Changing a nanobody at its interface with a bacterial antitoxin

The starting design is a 124-residue nanobody (VHH) set against a bacterial antitoxin. All structures and binding outcomes here are computed, not measured.

Target sequence: MMNNFYYWLQRELEQELSKVYKKIHRTAIFRDRFYIWFLNNEDSISIPLNVMKSIYDNGKSIKELSSLIDDAYLARIKK

Starting nanobody: QVQLVESGGGLVQPGGSLRLSCAASGFTFSDYRMGWFRQDPGKEREFVAALSSSGGAAAYADSVKGRFTISRDNAKNTLYLQMNNPKPEDTAVYYCARYKYYGDPRDPDGVAYWGQGTQVTVSS

Predicted starting complex, target first:
């Protein structure tokens, strides 16, 4: 059985995020980062797992997670 | 009810500056990516800039990079566009935008709410 943090990342999180974003195409964990692909964008964004763990430990705030995702996405569009 | 009210438009000389404001109400402003678009009559709305909900990351159209700066004050529920060194081709109606999802910010189909617009005219 995966621990509760990994269960949240792999099973629960997509449902929570879909309330705010277009349908998430997929997610993955690779080299200490959590990756998210969106259906209308071929590029992934990624967030360090330790940052995801902090969000998990601090009540799984969708607001905090959405802010991090948005910051990462806009940074890839180039300033 | 969601409202976005732009202000600060007007006539500006090339090389001058102008700051647009968008007062937001009816929603939790700090939760949303916001943006600016502009439109000439008979044309589609053109992306100008977008700013993340925190204000920590911004994206700009190539035509305005280095001249315009998007910012927000989440305590005042206000979005800004600082327009430095405006050019005649920047003449347009400028619209404040609240996004419905956080895909590509340049796609107007991602916008849920638009303001009424404010006219900016850069003298020739």
């Amino acid at each position: 059985m995966m621990n509760n943090f990994y269960y949240w990342l792999q099973r629960e999180l997509e449902q929570e995020l879909s309330k705010v974003y277009k349908k998430i195409h997929r997610t993955a964990i690779f080299r200490d980062r959590f990756y998210i692909w969106f259906l209308n964008n071929e590029d992934s964004i990624s967030i360090p797992l330790n940052v995801m763990k902090s969000i998990y430990d601090n009540g799984k705030s969708i607001k905090e997670l959405s802010s991090l995702i948005d910051d990462a996405y806009l940074a890839r569009i180039k300033k | 009810q969601v409202q976005l009210v732009e202000s600060g438009g007007g006539l500006v000389q090339p090389g001058g500056s102008l700051r647009l404001s968008c007062a937001a109400s009816g929603f939790t402003f700090s939760d949303y990516r916001m943006g600016w678009f502009r439109q000439d009559p008979g044309k589609e709305r053109e992306f100008v800039a977008a700013l993340s909900s925190s204000g920590g990351a911004a994206a700009y159209a190539d035509s305005v990079k280095g001249r315009f700066t998007i910012s927000r004050d989440n305590a005042k529920n206000t979005l800004y566009l600082q327009m430095n060194n405006p050019k005649p081709e920047d003449t347009a109606v400028y619209y404040c935008a609240r996004y419905k999802y956080y895909g590509d910010p340049r796609d107007p189909d991602g916008v849920a709410y638009w303001g009424q617009g404010t006219q900016v005219t850069v003298s020739s």

Residues are numbered sequentially along each chain, not by an antibody scheme. In CDR1, the binder's D31 and R33 form salt bridges with target K63 and D70, respectively. CDR2 lies along the same target helix, hydrogen bonding to D70 and D71. CDR3 reaches from target L74 and I77 to the target's Y21 and K22 loop. This design is the first lead, and every change is made on the binder.

1. S53G+G56R+Y102R alters CDR2 and CDR3. S53 makes a backbone hydrogen bond to target D70, G56 grazes target D71, and Y102 packs against target V20, Y21 and D70. The result is likely a better binder than the start and becomes the current lead. G53 gives up the hydrogen bond, R56 rests on D71, and R102 keeps the tyrosine's packing while hydrogen bonding to target S66 and the V20 backbone. Arginines plausibly suit this acidic stretch, though no single change can take the credit.

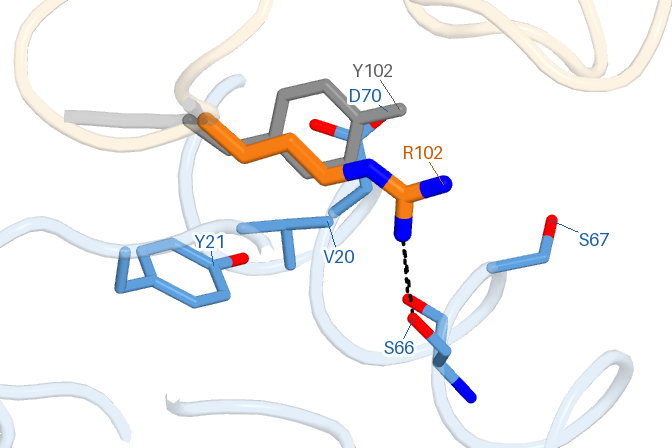
Y102R beside target V20, Y21, S66 and D70, with the old side chain gray, the new one orange and target residues blue. Throughout, dashed lines are the polar contacts of just the one model drawn; some don't hold up in repeat predictions, and the text doesn't count them.

2. A57H+A58M+A59M replaces a run of CDR2 alanines, which lie against target D71, near L74 and against I77, respectively. The predicted verdict is strongly destabilizing for binding, and the lead stays. The binder can no longer be placed reliably. Larger side chains may not fit so near the helix, but the culprit is unknown.

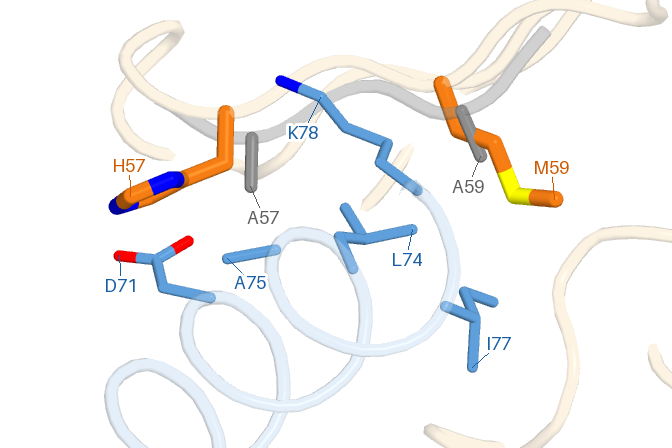
A57H and A59M near target D71, L74 and I77.

3. G103T adds a side chain in CDR3, where glycine only brushes target Y21 and Y73. It is predicted to leave binding about unchanged and is not kept. T103 packs against Y21, while binder D107 loses a salt bridge to target K22, so gain and loss may cancel.

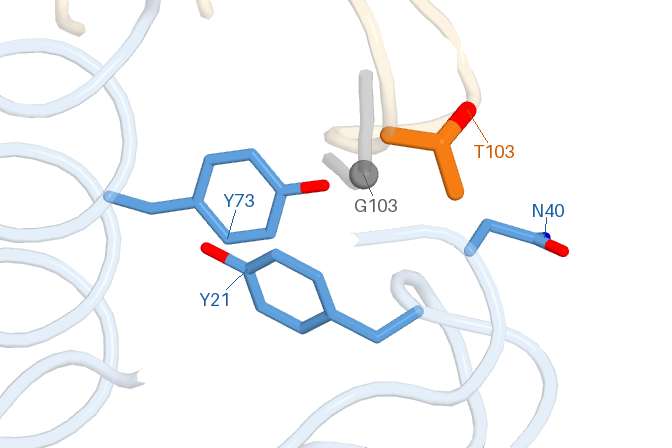
G103T near target Y21 and Y73.

4. D104R reverses the charge of a CDR3 residue in faint contact with target Y73. Applied to the current lead, it is expected to yield a much looser binder and is set aside. No dependable pose emerges, and the aspartate's sparse contact does not explain why.

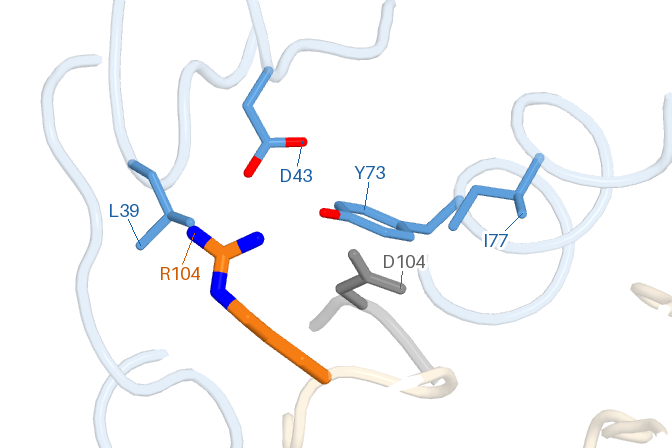
D104R laid onto the lead's pose, near target L39, D43 and Y73.

5. G103E returns to the glycine beside target Y21 and Y73. With it in place, the modelled target is engaged better than by the current lead, so it is carried forward. E103 packs on target Y21 and K22 and hydrogen bonds to the K22 and K23 backbone, while its own backbone bonds to Y73. Binder D107 again loses its salt bridge, but glutamate seems to repay that by reaching backbone groups that threonine does not.

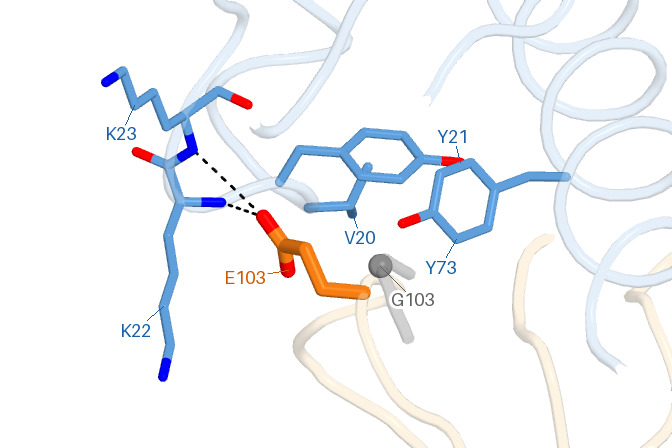
G103E with target Y21, K22, K23 and Y73.

6. E103R puts a positive charge in place of the glutamate holding the target's K22 and K23 backbone. Carrying it, the binder is predicted to attach less firmly, so E103 stays. R103 packs on target L39 and loses the hydrogen bonds. Length alone is apparently insufficient: this lysine-bearing loop seems to prefer an acidic hydrogen-bond acceptor.

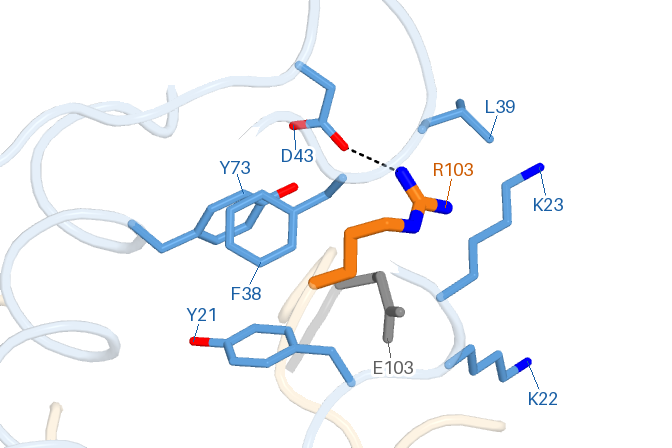
E103R among target K22, K23, L39 and Y73.

7. R33W+S52Y+P105T touches every CDR. R33 pairs with target D70 and packs on L74, S52 hydrogen bonds to target D71, and P105 lies on target L74 and I77. This is likely a far poorer binder than the current lead and is dropped. Its position on the target is uncertain. Lost charge pairing and aromatic crowding are both plausible causes.

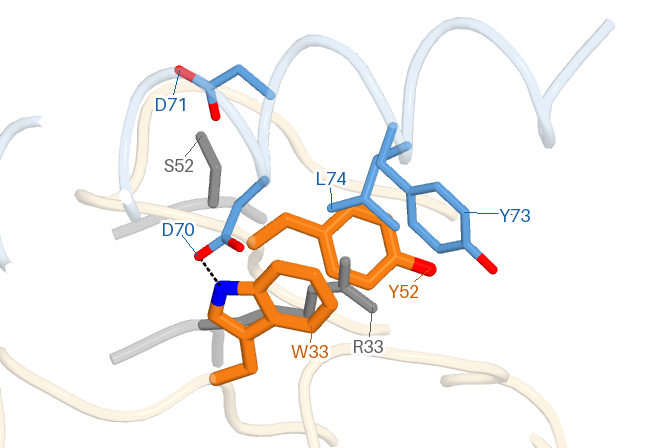
R33W and S52Y near target D70, D71 and L74.

8. R33G+S52D+R102W replaces both arginines that now pair with target D70, plus the serine bonded to target D71. The combination is computed to be severely destabilizing for binding, leaving the lead unchanged. No reliable pose is found. Removing positive charges and adding a negative one probably suits these aspartates poorly, although the effects cannot be separated.

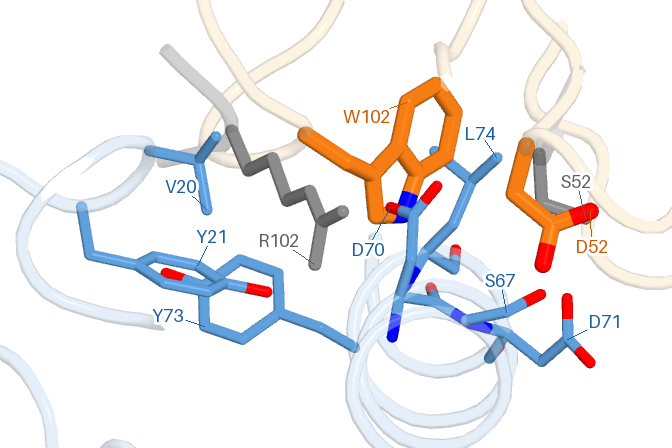
R102W and S52D laid onto the lead's pose, near target Y21, D70 and D71.

9. R102L changes only the CDR3 arginine, which bonds to target V20, S66 and D70 and packs on Y21. It is predicted to weaken binding and is not kept. L102 packs against target Y21, F38, I69 and D70 but makes no polar bonds, and neighbouring binder E103 loses part of its hold. Hydrophobic contact apparently cannot replace the arginine's network.

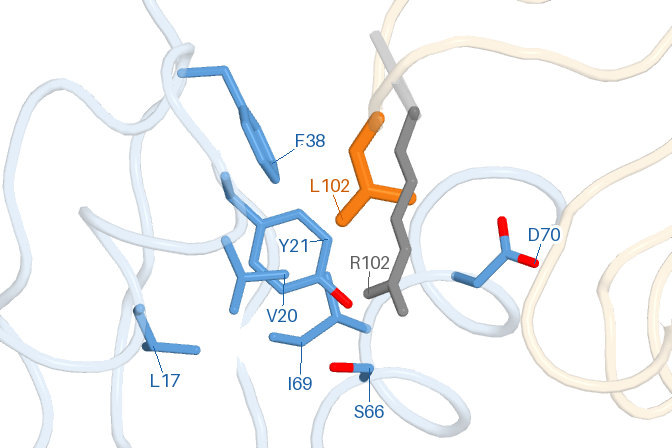
R102L among target Y21, F38, I69 and D70.

10. R33K keeps the positive charge of the CDR1 residue that meets target D70 and L74. In the model it yields a much looser binder, so R33 remains. The complex has no trustworthy arrangement. Charge alone seems inadequate, perhaps because lysine lacks arginine's reach and flat, multiply bonding tip.

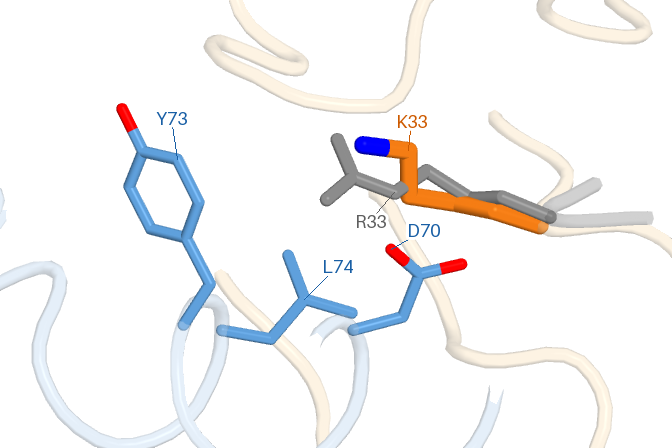
R33K near target D70 and L74.

11. R102M+P105V replaces the arginine bonded to target V20, S66 and D70 and the proline on target L74 and I77. With these in place, the target is predicted to be engaged worse than by the current lead, which stays. M102 merely packs on Y21 and D70, and V105 retains only I77. The missing polar bonds echo R102L, though the proline's loss may also contribute.

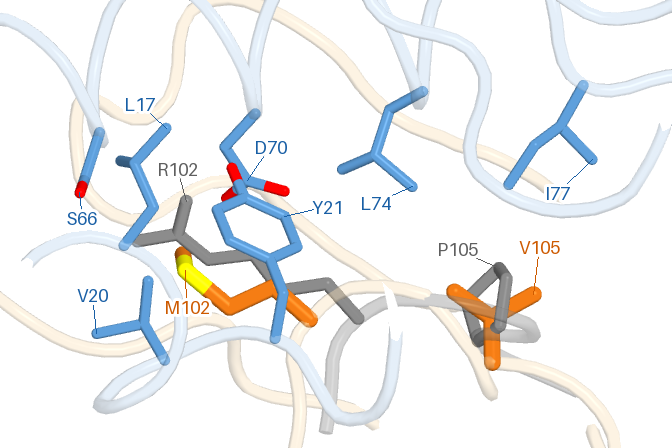
R102M and P105V near target Y21, D70, L74 and I77.

12. R56P removes a CDR2 arginine that now forms a salt bridge with target D71. The binder is expected to attach about as firmly, and R56 is retained. P56 hardly reaches D71 and binder S54 loses its bond there, but binder A57 gains a backbone hydrogen bond to D71 and packs on target A75. These contacts may compensate, making this salt bridge dispensable.

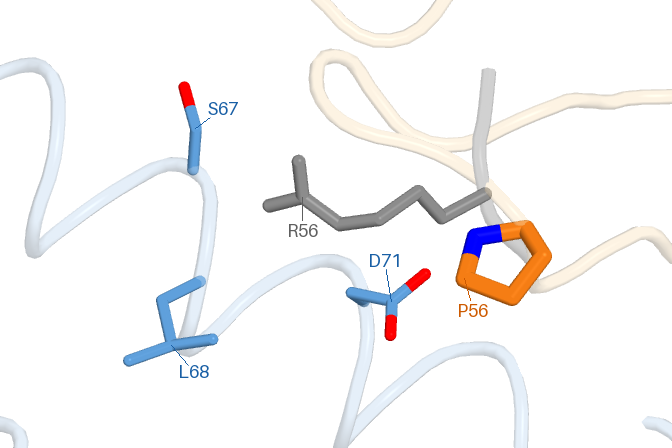
R56P near target S67, L68 and D71.

13. R33N puts a shorter, neutral residue in place of the arginine on target D70 and L74. It is likely a far poorer binder than the current lead and is discarded. N33 touches D70 without a salt bridge and misses L74, while binder R102 loses its bonds to the target's V20 and S66 backbone. R33 thus appears to steady contacts beyond its own.

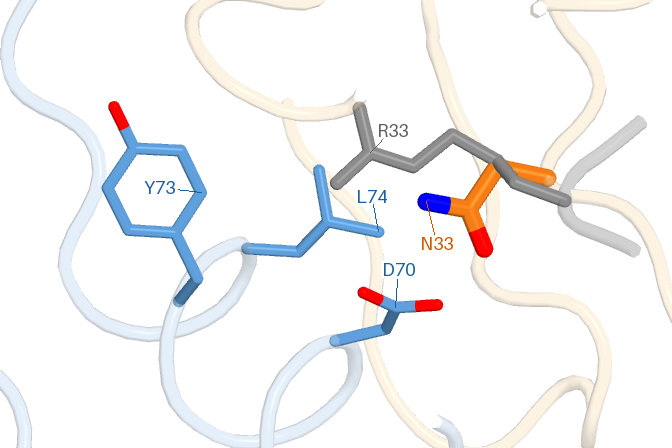
R33N near target D70, Y73 and L74.

14. S52G+Y101I replaces the CDR2 serine bonded to target D71 and the CDR3 tyrosine lying on target V20 and K22. The predicted effect on binding is destabilizing, and the lead holds. G52 loses the hydrogen bond, I101 keeps only K22, and binder R56 and A59 lose packing on the helix. Either smaller residue could be responsible.

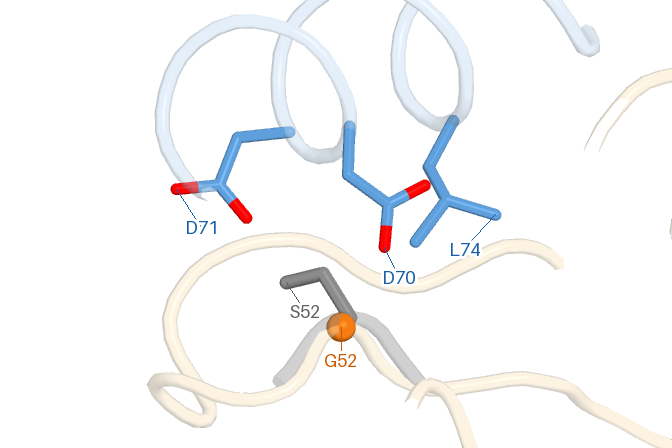
S52G near target D70, D71 and L74.

15. G53T restores a side chain in CDR2, where glycine scarcely touches target D70. It is predicted to strengthen binding and joins the lead. T53 hydrogen bonds to target S67 and, through its backbone, to D70. Binder R102 loses its bonds to target S66, but a small hydroxyl residue fastening CDR2 to the helix seems to outweigh that.

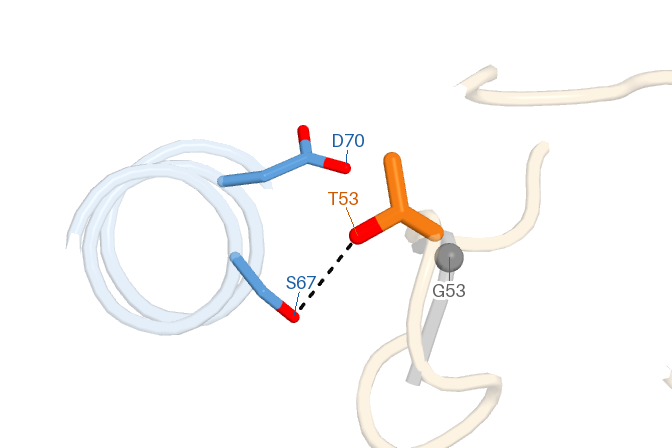
G53T with target S67 and D70.

16. D104R+G110N changes CDR3 positions that have no steady contact with the target. Applied to the current lead, the pair is predicted to yield a tighter binder and is kept. R104 forms salt bridges with target E42 and D43 on a strand, bonds through its backbone to Y73, and packs on L39 and K79 despite the latter's like charge. N110 hydrogen bonds to target K22. D104R alone fared badly in design 4, so its value probably depends on context, whether N110, the intervening E103 and T53, or a combination.

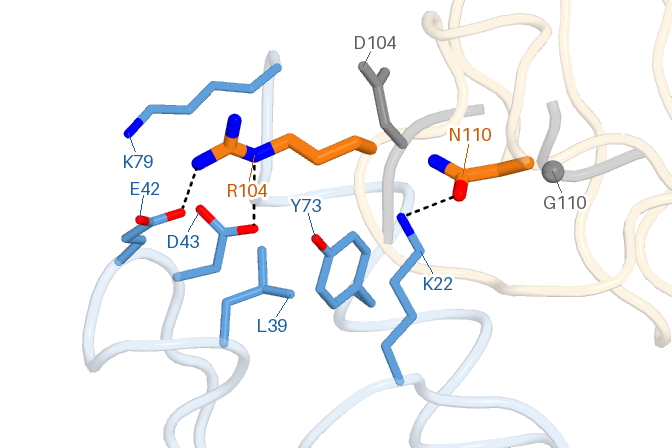
D104R and G110N with target K22, L39, E42, D43 and K79.

Design 16 is the best overall, with a confidently modelled interface and far better predicted binding than the start. It carries S53T+G56R+Y102R+G103E+D104R+G110N.

Final nanobody: QVQLVESGGGLVQPGGSLRLSCAASGFTFSDYRMGWFRQDPGKEREFVAALSTSGRAAAYADSVKGRFTISRDNAKNTLYLQMNNPKPEDTAVYYCARYKYRERPRDPDNVAYWGQGTQVTVSS

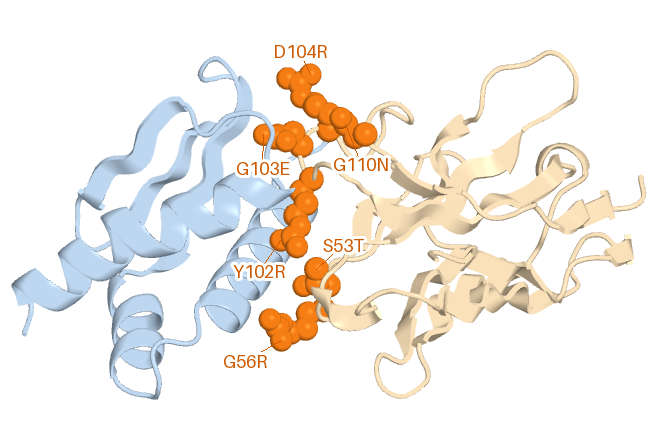
The final complex, with the target pale blue, the binder pale orange and side chains that differ from the start as orange spheres.

The predictions favor a binder built around the target's acidic helix. Binder position 33 needs arginine to meet target D70 and L74, and arginine at 102 links that helix to target V20 and Y21. Small hydroxyl residues at binder 52 to 54 suit target S67, D70 and D71, while position 56 is more forgiving. Glutamate at binder 103 suits the target's K22 and K23 backbone. Arginine at binder 104 can reach target E42 and D43, but is favored only in the later design, alongside asparagine at 110.

The predictions argue against replacing binder R33, even with lysine, against hydrophobic substitutes for R102, and against arginine at 103. Enlarging binder 57 to 59 together also fares poorly. Binder S52, Y101 and P105 are safest left alone, though they were changed only in combinations.